The binder covers a patch of helices and loops on a bacterial cysteine-rich domain-containing protein. Phenylalanine, leucine and methionine side chains give this surface its hydrophobic character, with charged and small polar residues set among them.

Target sequence: MYIKEFEDAMKACRFCFMCRHLSAVGNVTFSESDTPRGRALMLDKVTMNPDFLRSEAVVSTMYKSDLSACCRFHCVNHYDENGLVLAARRDIVEAGAAPEKVKALAKELAKGAVFKVAGKKADTLYFTDKYTVEQPEISAAFKKIADAAKVPFMTISGGCLGKALKTLGFEAEAKKAAAAFAKAVTASGAKVLVVSNPAAYDAVKNDFPALGVKLKCKVMHTAEFIAEKLGKLKLRKPAKKTAGVYYLESDFLKNYNGNVAAPREVLEKCGFTLKPFGTNNEESYSAGEGACVLRELDPCLVKLLAEKVASRCDDAKNDQLITASPYTRHALATEAKLNVKTIEEAVAALL

The starting design is an 87-residue minibinder that meets the patch with its fourth and fifth helices.

Starting sequence: SKAEEIARSGLSLEERIDLLVEYSVENLESFTDEEFEGIFDNWSDYQSYRLIDRLFNEYLRTNDQRVLKFIFRMMDVYFKFTDRKYN

The predicted pose of the binder on its target:
């Protein structure tokens, strides 16, 4: 069982409140089983009796994790809860115990791992994932910025490059999707891959090496692209009444990738004032971004998460919230009707 | 309640846990949220988690799905009780 790699972490848990405070899902379900320490206790019991892994209750809470990685910052043992949950999902899949809707979604994601490159040959390749395609304002904003910075680019579109499949516990399918994506990127001749979705950023940067998939191309999030090109952009300042915005941290840029500074740096340099939103940037709220496809699996849960985010805004209907994530943009707009835009949209509006 | 009396008793923690596991198994359907709260109000988080841990071991021993359902209900009450107490 893959969870055995985490046996020391599970047995070291002291059951303090530190991780529970940061559990996005636990704090909307009000269930101890949906907390990092509750999951650790159950999976410790699975190591004692592997048949417990097949329990509907265990499987359910393993697929209810938001995978935000928020709890790790406060655990005295630096408990890798995300690693443990991902290991448990791999064990569940290999046991044939994954829920039917999880298996069905994984089949669709794997089938959709076909990638098409378009446009004139250029050094820059822009990936439009499912959430970016479904929200064309995002790619329109990127194009406006790239054009203003005089950066030609090709596009690559398609389904899952492997991140969602890996997150669901389908490691072999994730590797195949990653290899297909890497092959398409390599064949394009691109030197820089720009992504709007932080999940794709994390996949290329961290998952591809771990899966043994080679890709020489430099990966950048659109916030990093904008930060690099900011001096070439002629930007207006935001109107005084719209300069105050909330910024919701990306699970992948903040927690998975060492707090990438570009999102906040870009917004502040553009003249936005970042309103207080929870505690410092050490703690954040999540609508399930880390789980990639949580909205597909459990839309009611994502609604609760989105409503929790909305509760932190002074005037949720009118306040501007900015995110680095096309997933989060979709989830918050759809489930809580928040006024949410991506970083590229906020910057493009100043052009 | 009997659960609260056991939790407050002068018995060792292990003896109290043994009695509460037995009482819980005998009362899976009739155990009330107030009885859970009676235990938790008298115990630290560590002590409460020791009981939850022992009830999971009882589930593993018997494979009784009613015990598993009871444990998850206990965990839900625990979250809500401690949320009110500490927040």

All structures and binding effects here are computed estimates, and none has been checked by experiment. Each design is built from and compared with the template, meaning the best design so far.

## Design 1: Phe79→Tyr + Thr82→Val

In binder helix 5, Phe79 nestles among target Arg20, Gly26, Asn27, Phe30, Ser31, Glu32 and Thr35. Thr82 touches target Phe17 and hydrogen-bonds to Arg20.

The design ranks far lower than the start, and no reliable bound arrangement emerges. Valine cannot make threonine's side-chain hydrogen bonds, which may be the problem, but the two effects cannot be separated.

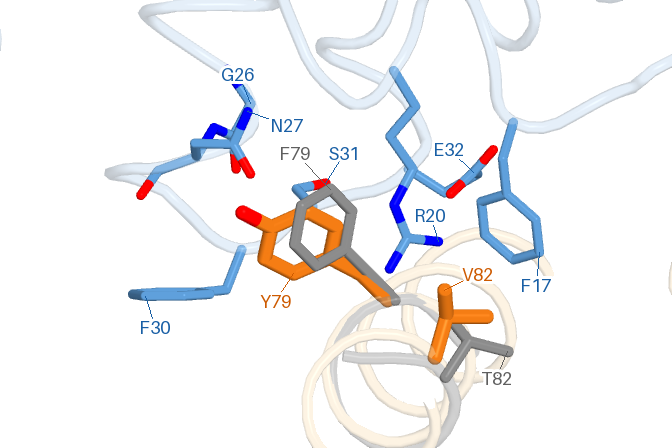
Phe79→Tyr + Thr82→Val overlaid on the earlier pose, with old side chains gray, new ones orange, and target residues including Phe17, Arg20 and Phe30 blue. Each close-up shows one of several predicted models, with close polar atoms joined by dashes; the discussion ignores those that don't recur across predictions.

## Design 2: Ile17→Val + Gly38→Ala

Binder Ile17 and Gly38 lie in helices 2 and 3, and neither makes consistent contact with the target.

Predicted affinity increases, and this becomes the template. The new residues also stay off the target, while binder Asp45 and Thr82 stop packing against target Phe17, so the contacts do not explain the gain. Alanine favors helices more than glycine does and may steady the fold, though valine could also contribute.

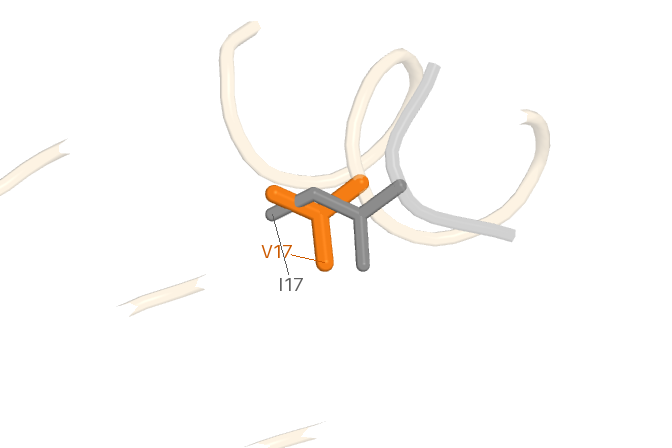
Ile17→Val, with no target residue near enough to be drawn.

## Design 3: Tyr49→Phe + Tyr86→His

Tyr49, in binder helix 4, rests against target Phe15, Glu32, Arg37 and Leu41 and hydrogen-bonds to Glu32. Tyr86, in helix 5, touches target Phe17.

This pair is predicted to diminish binding sharply. Both new rings keep the old packing partners, but Phe49 lacks the hydrogen bond. Leaving the target's carboxylate without that partner is a plausible cost, although His86 may share the blame.

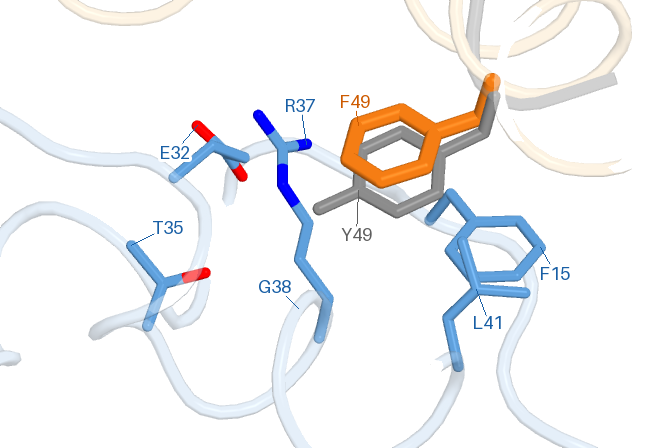
Tyr49→Phe beside target Phe15, Glu32, Arg37 and Leu41.

## Design 4: Phe56→Ala + Phe79→Gln

From helix 4, binder Phe56 contacts target Leu41, Met42, Lys45 and Phe52. Binder Phe79 fills the pocket around target Arg20 and Phe30.

Predicted affinity decreases steeply, and the binder cannot be placed with confidence. Removing two large rings probably strips away too much packing, since alanine is tiny and glutamine is flexible and polar.

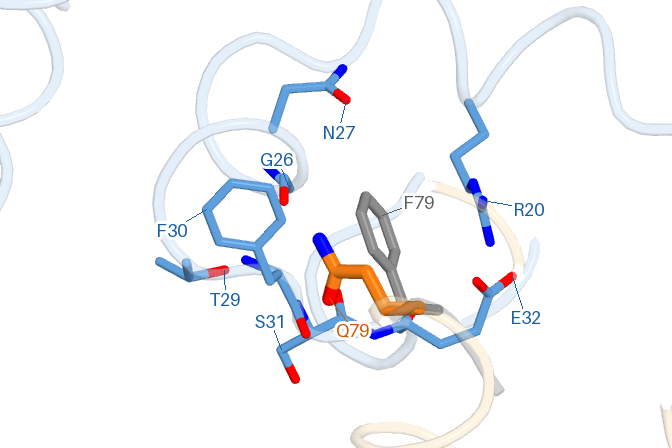
Phe79→Gln superimposed on the earlier pose, among target Arg20, Asn27, Phe30 and Glu32.

## Design 5: Asp45→Tyr + Phe79→Arg

In the template, Asp45 of helix 4 forms a salt bridge with target Arg37. Binder Phe79 supplements its ring contacts with a backbone hydrogen bond to target Arg20.

The result ranks far lower, with no dependable model of the complex. Charge offers a possible explanation: tyrosine gives up the salt bridge, and arginine would bring a positive charge close to target Arg20.

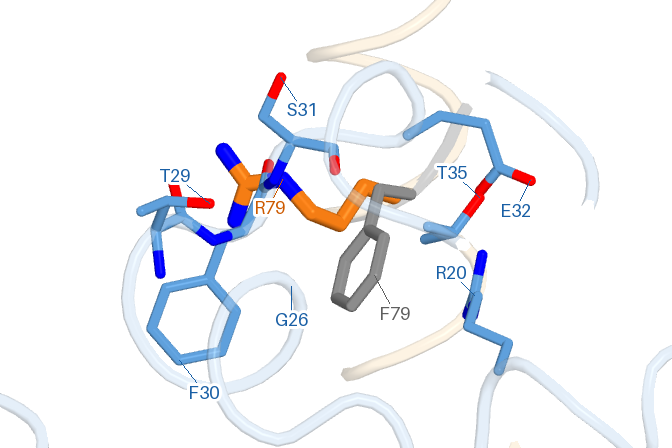
Phe79→Arg laid onto the earlier pose, near target Arg20, Phe30, Glu32 and Thr35.

## Design 6: Asp53→Ser + Asp76→Asn

Binder Asp53, in helix 4, touches target Leu41 and pairs with Lys45, while sitting near the target's like-charged Asp44. Asp76, in helix 5, hydrogen-bonds to target Ser31.

A large decrease in predicted affinity follows, and the docking becomes uncertain. Losing the salt bridge may outweigh any relief from repulsion, and asparagine may not reproduce the bond to Ser31.

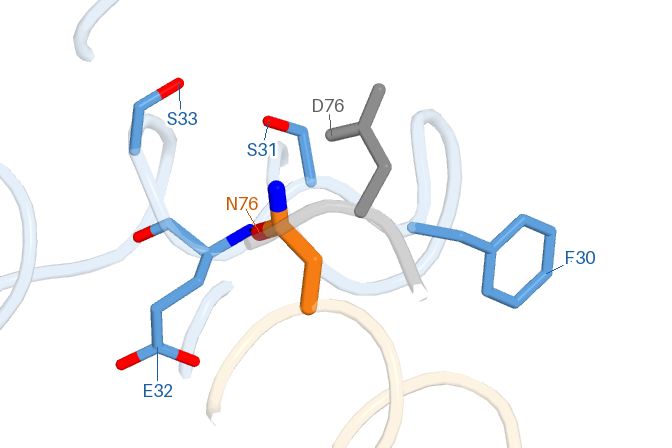
Asp76→Asn with target Phe30, Ser31, Glu32 and Ser33.

## Design 7: Tyr78→Phe + Phe79→Tyr

These residues are neighbors in binder helix 5. Tyr78 leans on target Glu32, and Phe79 occupies the pocket lined partly by target Gly26 and Asn27.

The swap is predicted to boost binding and is carried forward. Phe78 still touches Glu32. Tyr79 keeps most of the old packing and loses the backbone bond to Arg20, but gains hydrogen bonds to Asn27 and the backbone of Gly26.

Its hydroxyl likely satisfies the pocket's polar edge, although Phe78 may help too. Since tyrosine is accommodated here, the drop in design 1 may reflect Val82 or the different surrounding sequence.

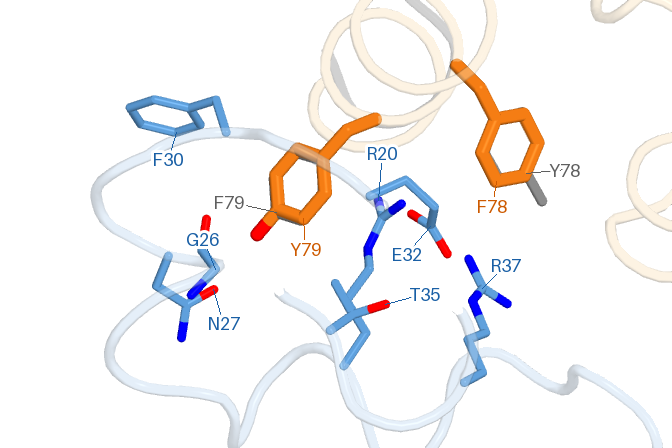
Tyr78→Phe + Phe79→Tyr amid target Arg20, Gly26, Asn27, Phe30 and Glu32.

## Design 8: Leu60→Thr + Tyr86→Phe

Leu60 of binder helix 4 lies against target Lys45, Asn49 and Phe52. Binder Tyr86 now touches both Phe17 and Arg20 on the target.

This design ranks far below the template. Thr60 contacts only Asn49, with which it gains a backbone hydrogen bond, and Phe86 has no persistent target contact. The new bond probably cannot repay the packing lost at both positions.

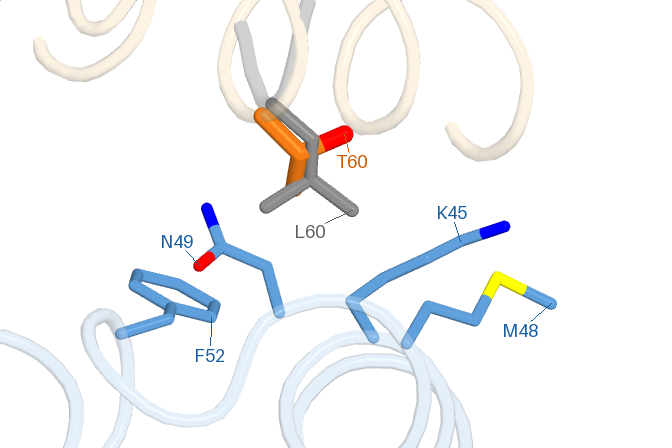
Leu60→Thr facing target Lys45, Met48, Asn49 and Phe52.

## Design 9: Phe56→Tyr + Phe72→Trp

Both binder rings touch target Met42. Phe56 also meets target Leu41, Lys45 and Phe52, while Phe72, from helix 5, reaches target Ser33 and Ala57.

Predicted affinity decreases greatly, leaving no trustworthy bound structure. This largely hydrophobic area may lack room for an added hydroxyl or a bulkier ring.

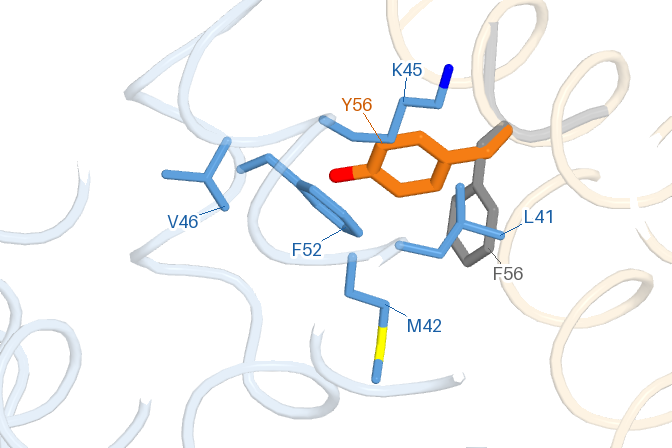
Phe56→Tyr placed on the earlier pose, by target Leu41, Met42, Lys45 and Phe52.

## Design 10: Tyr49→Glu + Phe56→Asp

Binder Tyr49 and Phe56 share target Leu41 as a packing partner. In this template, Tyr49 hydrogen-bonds to both Glu32 and the Gly38 backbone of the target.

The substitutions are predicted to diminish binding severely, and no clear binding mode remains. Carboxylates are costly to bury against nonpolar side chains, and Glu49 might also repel target Glu32.

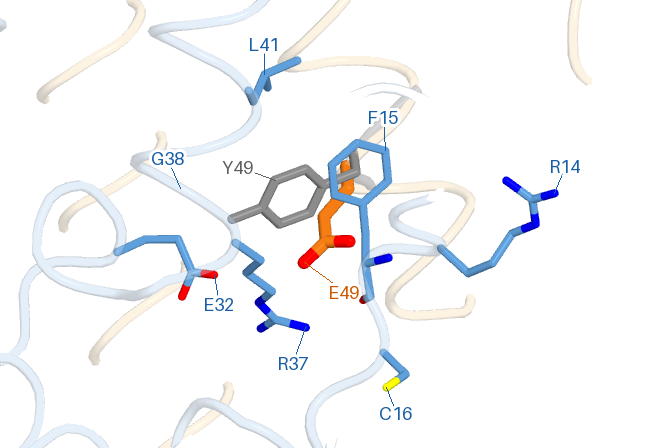
Tyr49→Glu overlaid on the earlier pose, with target Phe15, Glu32, Arg37, Gly38 and Leu41.

## Design 11: Phe56→Tyr + Tyr86→Leu

Binder Phe56 sits on the patch around target Met42 and Phe52, and binder Tyr86 covers target Phe17 and Arg20.

The variant ranks much lower, and its position on the target is unresolved. Tyr56 has now appeared in two large losses, suggesting that its hydroxyl suits this site poorly, though neither design tests it alone.

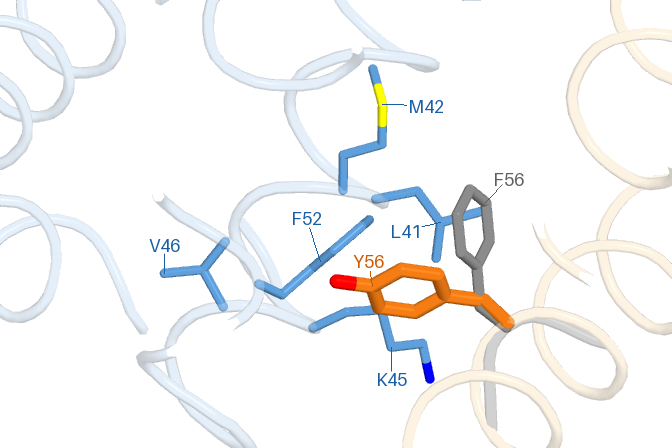
Phe56→Tyr superimposed on the earlier pose, near target Leu41, Met42, Val46 and Phe52.

## Design 12: Asp45→Trp + Tyr79→Trp

Binder Asp45 pairs with target Arg37, and binder Tyr79 hydrogen-bonds to target Gly26 and Asn27.

Here predicted affinity decreases sharply. Trp45 trades the salt bridge for packing against target Phe15 and Phe17 and a hydrogen bond to the Phe15 backbone. Trp79 stays in the pocket and regains the backbone bond to target Arg20, but loses both of tyrosine's hydrogen bonds and the Glu32 contact. Extra aromatic surface apparently does not replace well-matched polar interactions.

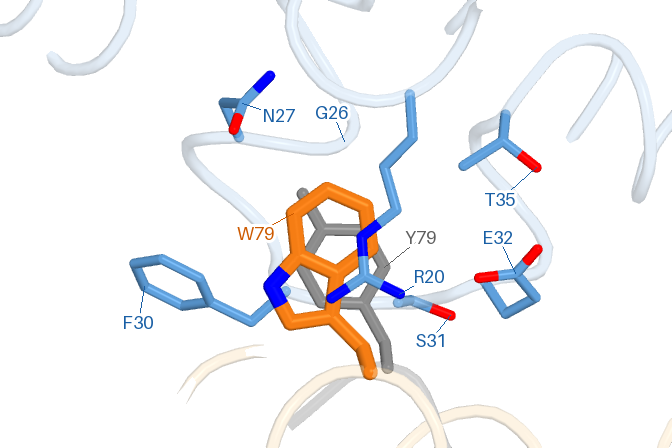
Tyr79→Trp among target Arg20, Gly26, Asn27, Phe30 and Glu32.

## Design 13: Tyr49→Gln + Asn57→Tyr

Along binder helix 4, Tyr49 combines packing and hydrogen bonding around target Glu32, while Asn57 hydrogen-bonds to target Lys45.

The pair ranks far lower and yields no convincing complex. Glutamine can hydrogen-bond but probably lacks the ring's reach and flat surface. Tyrosine at 57 may also disrupt the bond to Lys45.

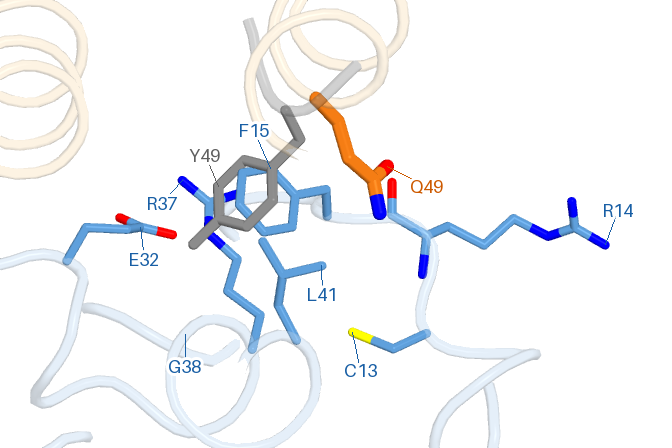
Tyr49→Gln alongside target Phe15, Glu32, Arg37 and Leu41.

## Design 14: Gln47→Glu + Lys80→Arg

Gln47, in binder helix 4, has no regular partner on the target. Lys80, in helix 5, lies against target Phe30.

Together these are predicted to boost binding, and both are kept. Glu47 remains out of contact and Arg80 still touches Phe30, so no new contact accounts for the gain. Arginine's flat guanidinium group may sit better on the ring, or Glu47 may act indirectly through its charge.

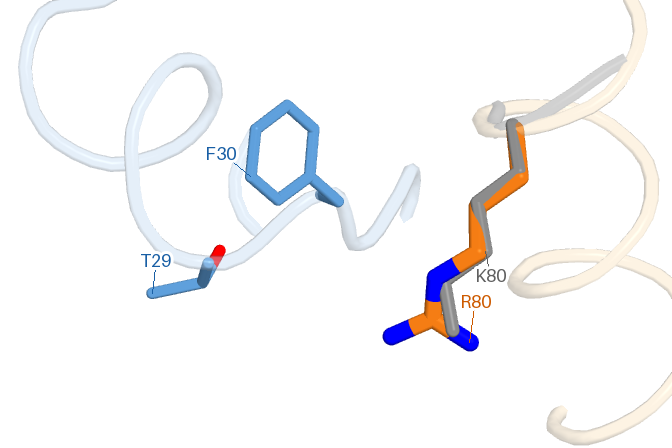
Lys80→Arg next to target Thr29 and Phe30.

## What the target wants

Design 14 is the best overall and ranks far higher than the start. It carries Ile17→Val + Gly38→Ala + Gln47→Glu + Tyr78→Phe + Phe79→Tyr + Lys80→Arg.

Final sequence: SKAEEIARSGLSLEERVDLLVEYSVENLESFTDEEFEAIFDNWSDYESYRLIDRLFNEYLRTNDQRVLKFIFRMMDVFYRFTDRKYN

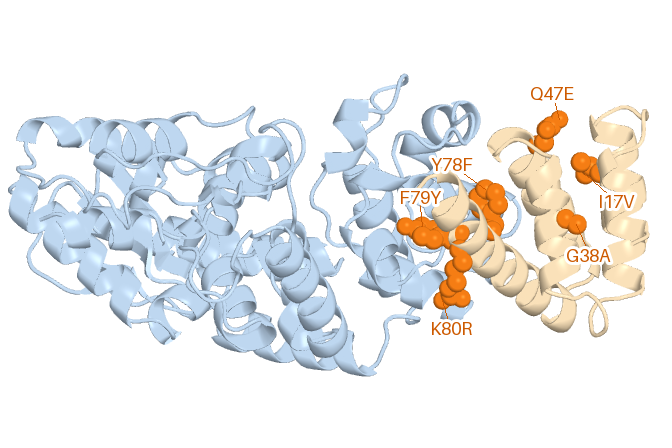
The final complex, with the target pale blue, the binder pale orange, and side chains that differ from the start as orange spheres.

The predictions favor two binder tyrosines that both pack and hydrogen-bond: Tyr49 toward target Glu32 and Gly38, and Tyr79 toward target Gly26 and Asn27. They also favor nonpolar Phe56, Leu60 and Phe72 over the target's Leu41, Met42 and Phe52 patch.

Around these, the preferred binder keeps Asp45 and Asp53 opposite target Arg37 and Lys45, and uses Asn57, Asp76 and Thr82 to hydrogen-bond to target Lys45, Ser31 and Arg20. Its Phe78 and Arg80 rest on target Glu32 and Phe30.

Because the substitutions come in pairs, each individual preference is an inference. Taken together, the predictions argue against replacing the central rings with small, charged or flexible polar residues, enlarging them to tryptophan, adding a hydroxyl at 56, removing the one at 49, or giving up the salt bridges.